# Predicted effects of mutations in a 66-residue minibinder against a DinB-like domain protein

The target is a DinB-like domain-containing protein from Lewinellaceae; the sequence used here may be only one domain of it.

Target sequence: MKPRSATALLNKLADRVRQNEHGARALAGLPETQLRLRPAPGSWNALEAVEHLNCTHAAYFPRVAEALDRTADYPTSPTFTSSWLGNLIASSMKPGPRSRAVPTFNRLNPLNETLDHGVIHRYLTSNRRLAAFIAEARSANLTRLHLRSPLLWVVRLRLGDCLRLLAYHDWRHLEQAGRAATTGVVHG

The site combines several kinds of surface. Target helices present W84, L85, L88, I89 and M93, a largely nonpolar strip, and also H52, Y60, R164, H169, R172 and H173. A long target loop from S99 to N109 runs beside them, with V102, P103 and F105 as its main nonpolar residues. Target residues L152 and V155 add a further greasy patch, while R4, K12 and K94 supply positive charge.

The starting minibinder has an acidic N-terminal tail, a first helix, a long connecting loop and a second helix. In the tail, D3, D4 and D5 pair with basic target residues. Helix 1 lays M19, A23, L25, L26 and M27 over nonpolar target surface. In the connecting loop, P43 meets P103, T104 and F105.

Starting binder: DDDDDDDEDDDEDEEEAEMRQLAPLLMGMTADADDPAAASRAPTVGETLRALRKLLRIRRRRLRNR

The predicted pose of the binder on its target:
Amino acid sequence: MKPRSATALLNKLADRVRQNEHGARALAGLPETQLRLRPAPGSWNALEAVEHLNCTHAAYFPRVAEALDRTADYPTSPTFTSSWLGNLIASSMKPGPRSRAVPTFNRLNPLNETLDHGVIHRYLTSNRRLAAFIAEARSANLTRLHLRSPLLWVVRLRLGDCLRLLAYHDWRHLEQAGRAATTGVVHG
Amino acid sequence: DDDDDDDEDDDEDEEEAEMRQLAPLLMGMTADADDPAAASRAPTVGETLRALRKLLRIRRRRLRNR
Repeated sequence: MKPRSATALLNKLADRVRQNEHGARALAGLPETQLRLRPAPGSWNALEAVEHLNCTHAAYFPRVAEALDRTADYPTSPTFTSSWLGNLIASSMKPGPRSRAVPTFNRLNPLNETLDHGVIHRYLTSNRRLAAFIAEARSANLTRLHLRSPLLWVVRLRLGDCLRLLAYHDWRHLEQAGRAATTGVVHG
Repeated sequence: DDDDDDDEDDDEDEEEAEMRQLAPLLMGMTADADDPAAASRAPTVGETLRALRKLLRIRRRRLRNR
């Protein structure tokens, strides 16, 4: 893949994380009855979509922290280069249409759990933690530091691709949560 | 906006579209809000490994042909 500015990437990701915060705060302002609407039977409501993000962060953040603990192992670089697979994974997480079902690992699937606004408040704390990781990564080598997926150990991600994955994945499911919360509004 | 992702190859949109559909399977962390099948079951390890093998075959073929 082509090298790109590490600083420019981290600035974009910090901005994405701020926009994700704004999206989550908008959801926090809705009544729980609206947050529990389902677009279809068996699909996630808004609280479930946000709790999925909390589960994802719980799985990934220890690995991100471990990678950042090794910051001194490599000189900082002004550039980041994605791996081909890491770029494909991260870019595919952005909001967009889907043509096939994509199942979720049970560890990350809060379907039918009893949830309330606390889910969104926990996400806001977790979102601040991601912003802090992005800030810490400014002194790290985004290409040379890596971690293995906690969900499928054969997948190894460069730190820069993992931070992209997390910011974009949050964006996708916050958009999903917003759509779920407006389910049936057209009909009144 | 478009930002830091690679440019897509318009001449091979079907393969690129397939890769974009397969890649989330490796992570098992995405469900479509309107698709109850995605929310109601987990991927198997076999499904995720088959997706990885297919992605690697597509990549290998594209590198030979480029």

Structures and outcomes alike are computed predictions, judged at the binding interface; none is a measurement. Each candidate is compared with the baseline, the best design so far.

1. The first candidate carries the mutation L55V. Binder residue L55, on helix 2, lightly touches target residues W84, L85 and L88. Predicted affinity annotation (L55V): no clear departure from the baseline, which stays as it is. V55 rests against W84. Both side chains are nonpolar, so the modest loss of size is probably tolerated at this lightly used position.

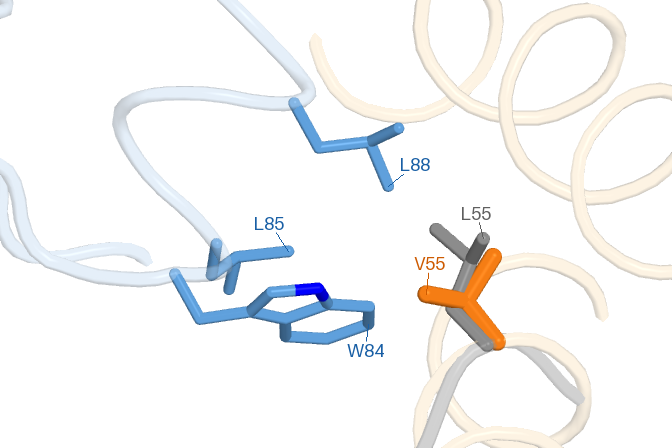
Close-up of L55V, with the old side chain in gray, the new one in orange and target residues W84, L85 and L88 in blue. Here and below, any dashes link polar atoms that lie close in one sampled model; the text counts only contacts that most of the models share.

2. This candidate combines D5P, in the N-terminal tail, with Q21Y, on helix 1. D5 forms salt bridges with target K94 and R164; the side chain of Q21 hydrogen-bonds to the backbone of S99. In our computational screen, D5P with Q21Y is predicted to strengthen binding greatly, and the pair becomes the baseline. P5 makes no steady contact, whereas Y21 lies against R100 and V102. Nearby, binder E18 gains a salt bridge with R100, and L26 reaches V155. The aromatic ring of Y21 plausibly suits this mixed surface better than glutamine, but the two mutations are not separated here.

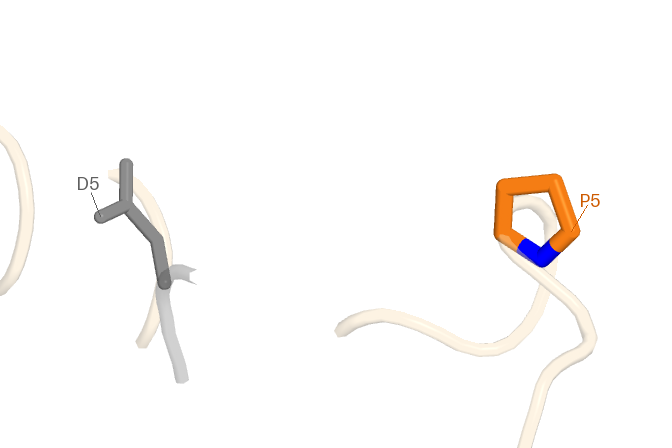
Close-up of D5P, with the old binder laid onto the new pose and no target residue close enough to be drawn.

3. The next candidate pairs Y21W with L49I. Y21 covers target R100 and V102; L49, on helix 2, only grazes L152 and V154. The binder with Y21W and L49I should, by prediction, bind the target less avidly than the baseline, which is retained. W21 keeps R100 and hydrogen-bonds to the backbone of A101, but its contact with V102 is gone. I49 has no steady contact, and M19 loses W84. The lost nonpolar contact at V102 may contribute, though neither mutation is isolated.

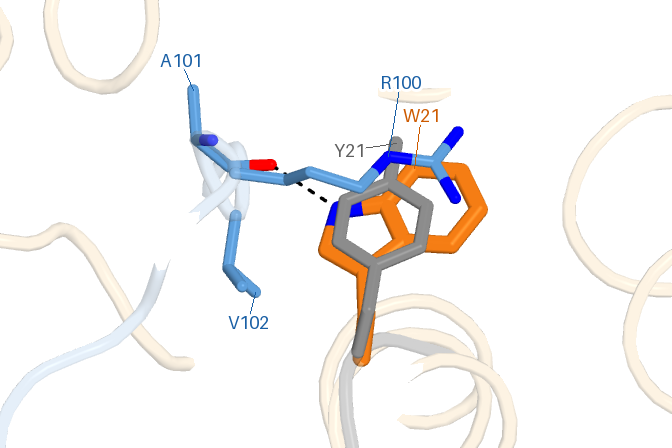
Close-up of Y21W, with target residues R100, A101 and V102.

4. Here the mutation is P24R, on helix 1, where P24 lies against target R98 and V102. Carrying P24R, the binder is expected to attach to the target more firmly, and it becomes the baseline. R24 retains V102 but sits close to R172, a like charge that should not help. Elsewhere, binder D4 gains salt bridges with R4 and K12, and P5 settles against R4. The contacts made by R24 itself do not explain the gain; the new charge pairs in the tail may contribute.

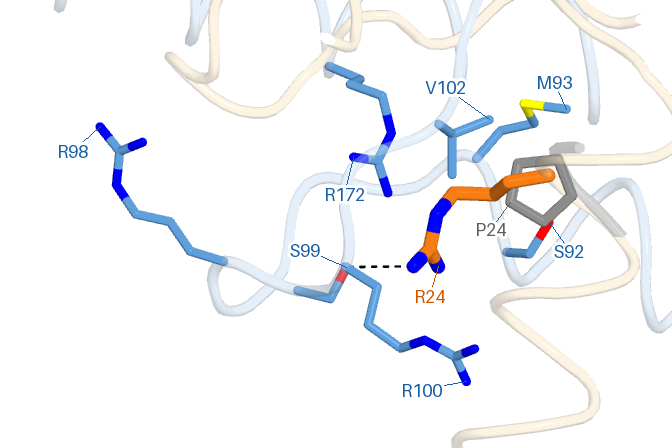
Close-up of P24R, with target residues S92, M93, R98, S99, R100, V102 and R172.

5. R20L, on helix 1, is tried with D32Q, in the connecting loop. R20 rests on target S92, while D32 contacts R172 and forms a salt bridge with it. The R20L, D32Q variant is predicted to leave this binder about as able to bind the target, so the baseline stands. L20 spreads over L88, S91 and S92; Q32 gives up the salt bridge for a hydrogen bond to S99. These new contacts may offset the lost charge pair.

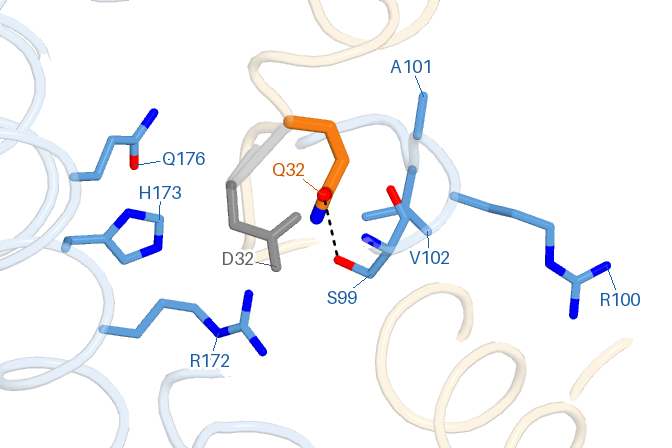
Close-up of D32Q, with target residues S99, R100, A101, V102, R172, H173 and Q176.

6. A38V, in the connecting loop, is combined with R59N, on helix 2. A38 touches target A101, and R59 lies against W84. Predicted affinity annotation (A38V, R59N): no clear departure from the baseline, which is kept. V38 extends its contact to V102 and P103, and N59 still meets W84. The larger nonpolar side chain at 38 fits, yet the contacts do not show why it brings no net benefit.

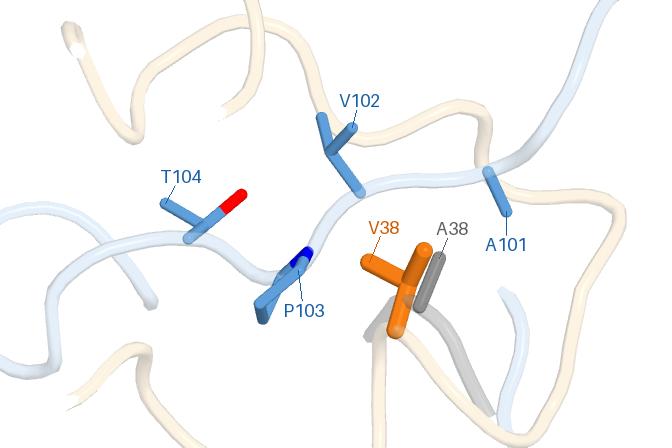
Close-up of A38V, with target residues A101, V102, P103 and T104.

7. Two neighboring loop mutations follow, R41M and A42V. R41 lies against target P103; A42 makes only slight contact with P103, T104, F105 and N106. In our computational screen, R41M with A42V is predicted to weaken binding, and the baseline is unchanged. M41 still covers P103, and V42 now presses on N106. Placing a larger nonpolar side chain against a polar residue may be unhelpful, but the contacts do not settle which mutation matters.

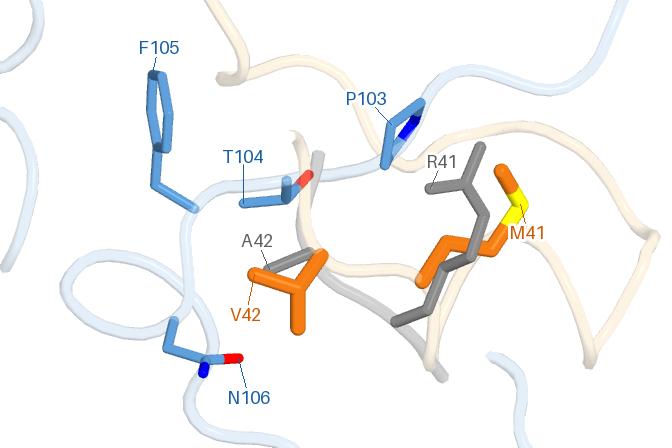
Close-up of R41M and A42V, with target residues P103, T104, F105 and N106.

8. D6Y and D7Q both alter the acidic tail. D6 forms salt bridges with target R4 and R164 and also contacts K94 and Y168; D7 pairs with K12. The binder with D6Y and D7Q should, by prediction, bind the target about as avidly as the baseline, which remains in place. Y6 keeps only a backbone-to-backbone hydrogen bond with P95, and Q7 skims P97. D4 loses its salt bridges, but D1 now pairs with K12 and D2 with R4. Other acids in the tail can apparently take over the lost charge pairs.

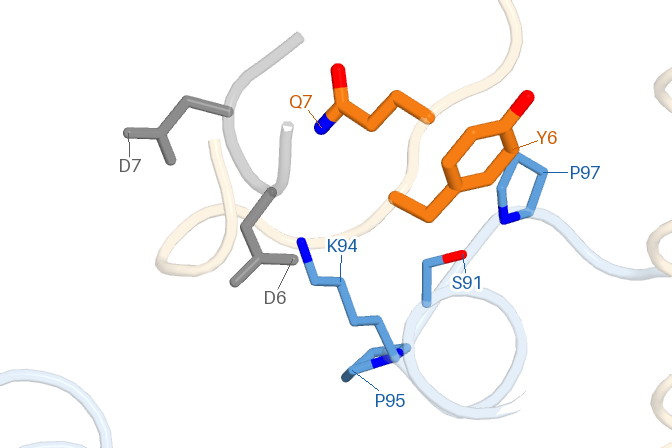
Close-up of D6Y and D7Q, with the old binder laid onto the new pose and target residues S91, K94, P95 and P97.

9. The single mutation G28M falls where helix 1 gives way to the connecting loop. G28 shares a backbone-to-backbone hydrogen bond with target F105. Carrying G28M, the binder is predicted to attach to the target far less firmly, and the baseline holds. M28 keeps that bond and adds contact with P103 and F105, but D6 loses R4, D7 loses K12 and A39 loses its backbone hydrogen bond to N109. A bulky side chain may be too large for this close approach, despite its added nonpolar contact.

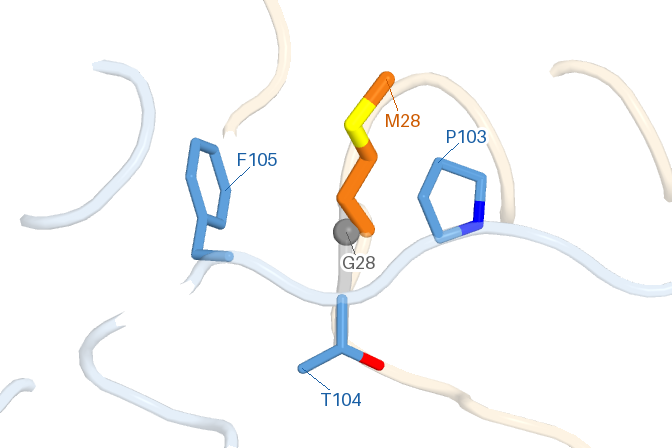
Close-up of G28M, with target residues P103, T104 and F105.

10. L26K, on helix 1, comes with D35S, in the connecting loop. L26 sits against target L152 and V155, and D35 touches A101. The L26K, D35S variant is predicted to leave this binder far less able to bind the target, so the baseline is retained. Neither new residue is placed reliably, so no replacement contacts can be described. Putting lysine's charge against a nonpolar patch is a likely cost, although the share due to D35S is unknown.

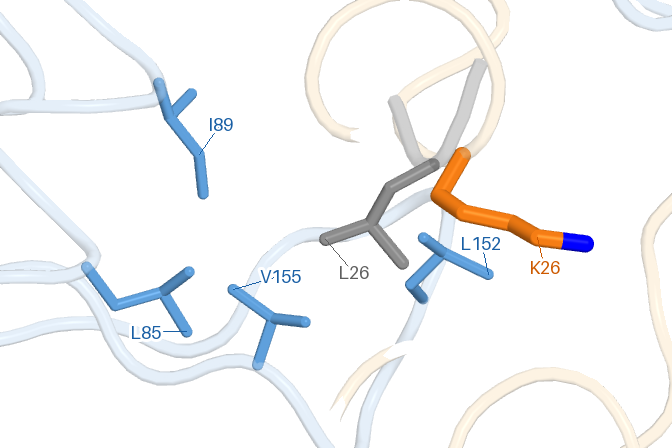
Close-up of L26K, with target residues L85, I89, L152 and V155.

11. D6E and D7Y return to the tail, where D6 pairs with target R4 and R164 and D7 with K12. Predicted affinity annotation (D6E, D7Y): no clear departure from the baseline, which carries on. Neither E6 nor Y7 keeps a steady contact. D4 loses its salt bridge with R4, but D2 gains one, again suggesting that charge in the tail is interchangeable.

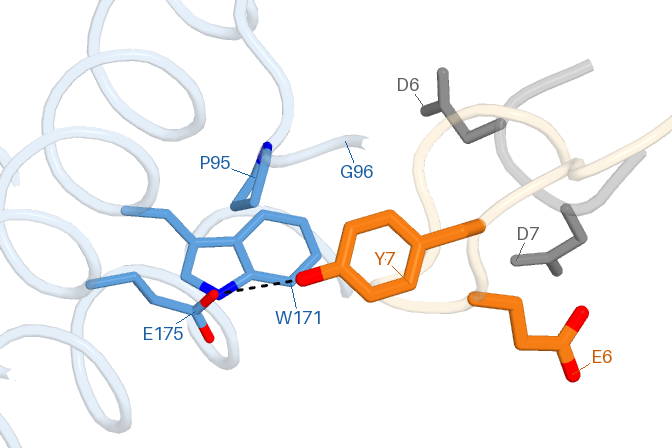
Close-up of D6E and D7Y, with the old binder laid onto the new pose and target residues P95, G96, W171 and E175.

12. P43T, in the connecting loop, is joined by L49P, on helix 2. P43 covers target P103, T104 and F105; L49 slightly touches V154. In our computational screen, P43T with L49P is predicted to weaken binding, and the baseline stays. T43 has only faint contact with P103, T104 and N106, while P49 has none that is steady. Binder T44 gains P103 and F105, but T48 loses F105. The more polar threonine may serve this nonpolar surface less well, though L49P could also be responsible.

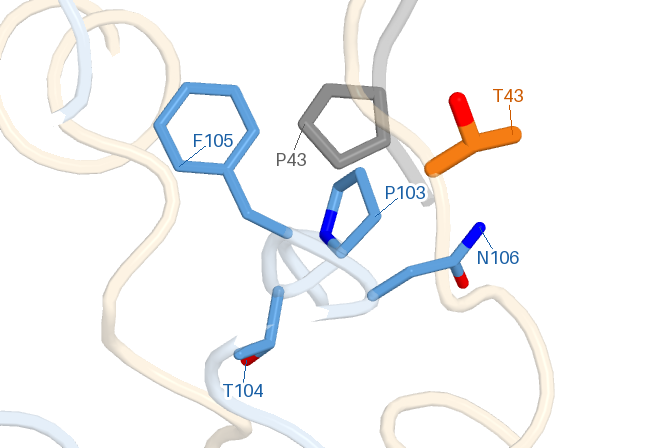
Close-up of P43T, with target residues P103, T104, F105 and N106.

13. A39S and A42M are both in the connecting loop. The backbone of A39 hydrogen-bonds to target N109, and A42 lightly touches residues P103 to N106. The binder with A39S and A42M should, by prediction, bind the target less avidly than the baseline, which is kept. S39 preserves its backbone bond, and M42 makes fuller contact with F105 and N106. The contacts therefore do not explain the decline; the size of M42 is one possible cause.

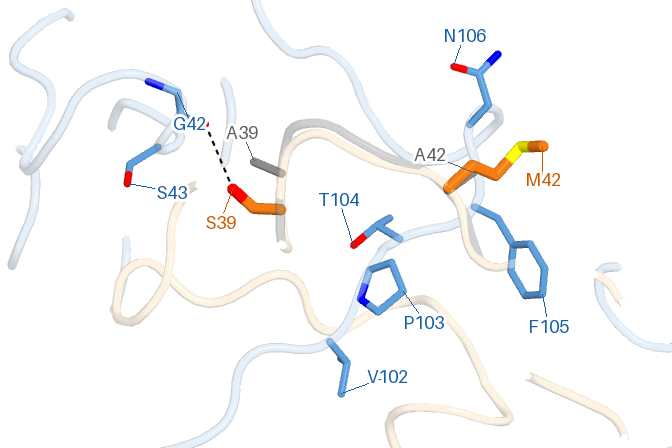
Close-up of A39S and A42M, with target residues G42, S43, V102, P103, T104, F105 and N106.

14. D7G removes a tail side chain that forms a salt bridge with target K12. Carrying D7G, the binder is predicted to attach to the target with about equal firmness, and the baseline is unaltered. G7 merely approaches K94, while the side chain of R24 gains a hydrogen bond to the backbone of R100. The K12 salt bridge appears dispensable.

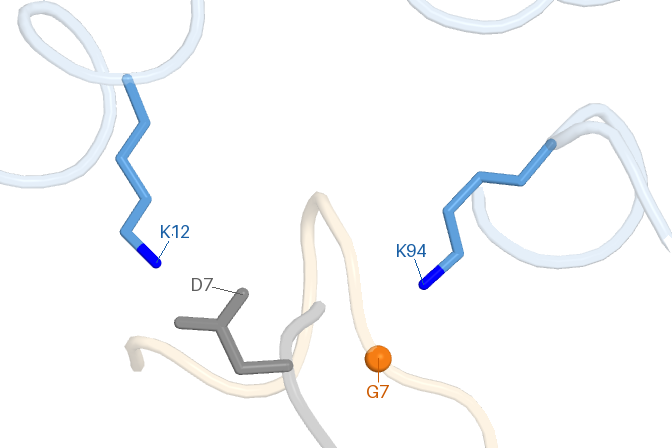
Close-up of D7G, with target residues K12 and K94.

15. A33G and P43V both modify the connecting loop. A33 has slight contact with target S99, A101 and Q176; P43 covers P103, T104 and F105. The A33G, P43V variant is predicted to leave this binder better able to bind the target, and it becomes the baseline. G33 still makes only slight contact, now with S99, R100 and A101. V43 keeps all three of its neighbors and adds a backbone-to-backbone hydrogen bond with T104. Retained nonpolar contact plus that bond may favor V43, but the contribution of A33G is not isolated.

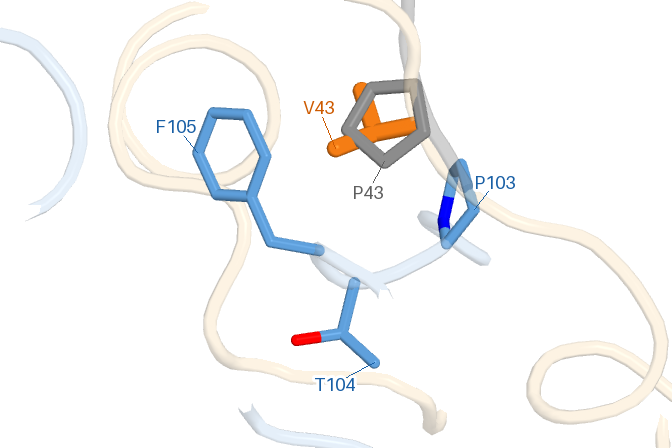
Close-up of P43V, with target residues P103, T104 and F105.

16. M19L, on helix 1, is paired with A37T, in the connecting loop. M19 rests on target L88, and A37 brushes P41 and G42. Predicted affinity annotation (M19L, A37T): no clear departure from the baseline, which is not replaced. L19 reaches both W84 and L88, and T37 behaves much as A37 did. L25 loses P103 and L55 loses L88, which may cancel the added contact at W84.

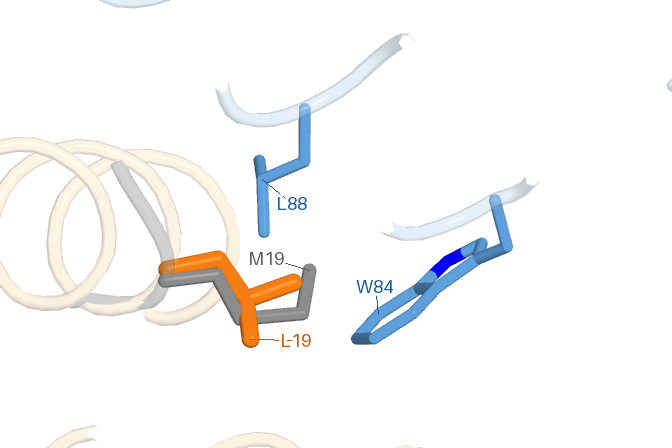
Close-up of M19L, with target residues W84 and L88.

17. M19F and L25M both fall on helix 1, where M19 meets target L88 and L25 meets P103. In our computational screen, M19F with L25M is predicted to weaken binding, and the baseline persists. F19 still covers L88, and M25 touches V102 as well as P103. However, R24 loses contact with S92, and D32 no longer lies against R172. Those losses may contribute; the contacts do not assign the decline to either mutation.

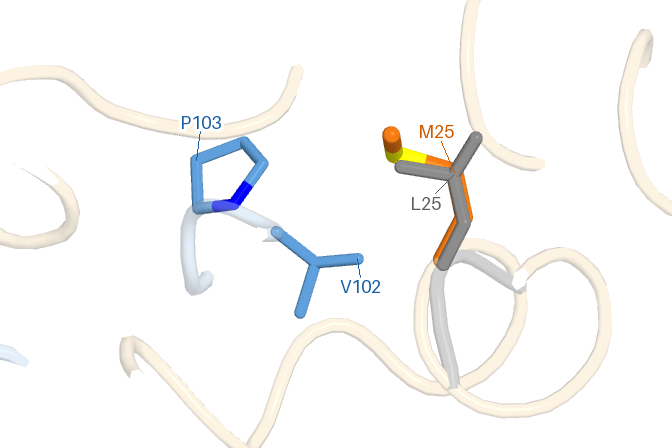
Close-up of L25M, with target residues V102 and P103.

18. P5D restores an acid in the tail, where P5 lies against target R4. The binder with P5D should, by prediction, bind the target about as avidly as the baseline, which does not change. D5 forms a salt bridge with R164 and a hydrogen bond to Y168. One more charge pair seems to add little in an already acidic tail.

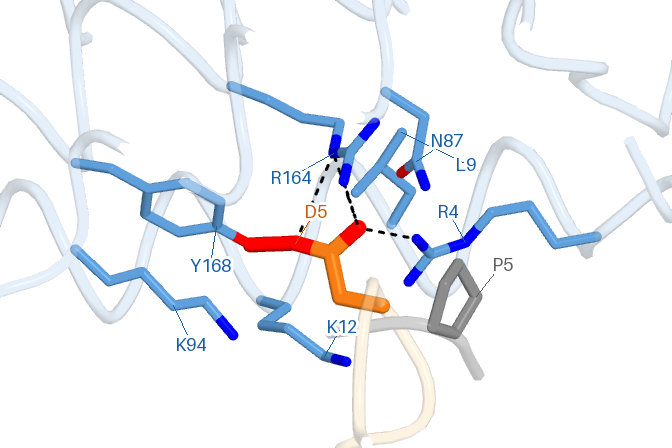
Close-up of P5D, with target residues R4, L9, K12, N87, K94, R164 and Y168.

The overall best design is the candidate from paragraph 15. It differs from the start by D5P, Q21Y, P24R, A33G and P43V, and is predicted to bind far better than the starting binder.

Best binder: DDDDPDDEDDDEDEEEAEMRYLARLLMGMTADGDDPAAASRAVTVGETLRALRKLLRIRRRRLRNR

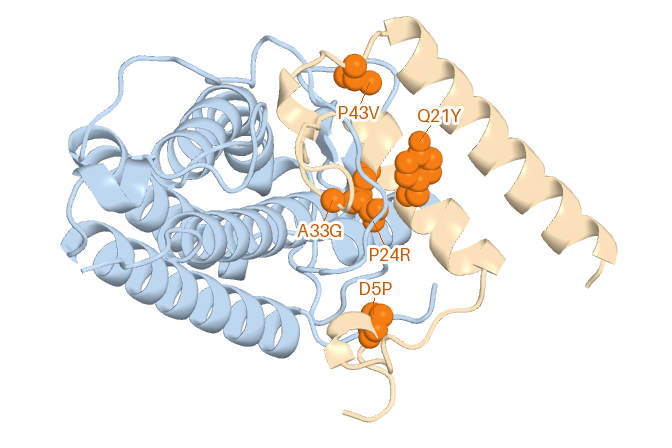
The whole final complex, with the target in pale blue, the binder in pale orange and the side chains that differ from the start as orange spheres.

The predictions favor a binder whose first helix keeps a nonpolar face against the target. Positions 23, 25, 26 and 27 carry small or greasy side chains over L88, I89, M93, P103 and V155; a lysine at 26 is best avoided, although its test also included D35S. Position 19 accepts methionine or leucine, while phenylalanine is doubtful. Tyrosine at 21 is favored beside R100 and V102, with tryptophan a less promising choice; both were tested alongside other mutations. Arginine at 24 is favored on its own evidence, even though its contacts do not explain why.

In the connecting loop, G28 should stay small. Position 43 wants a nonpolar residue against P103, T104 and F105: valine is favored over proline, and threonine looks poorer, with partner mutations clouding both comparisons. Larger nonpolar residues at 42 are best treated with caution. The tail benefits from being generally acidic near R4, K12 and R164, but no single acid at 5, 6 or 7 appears essential.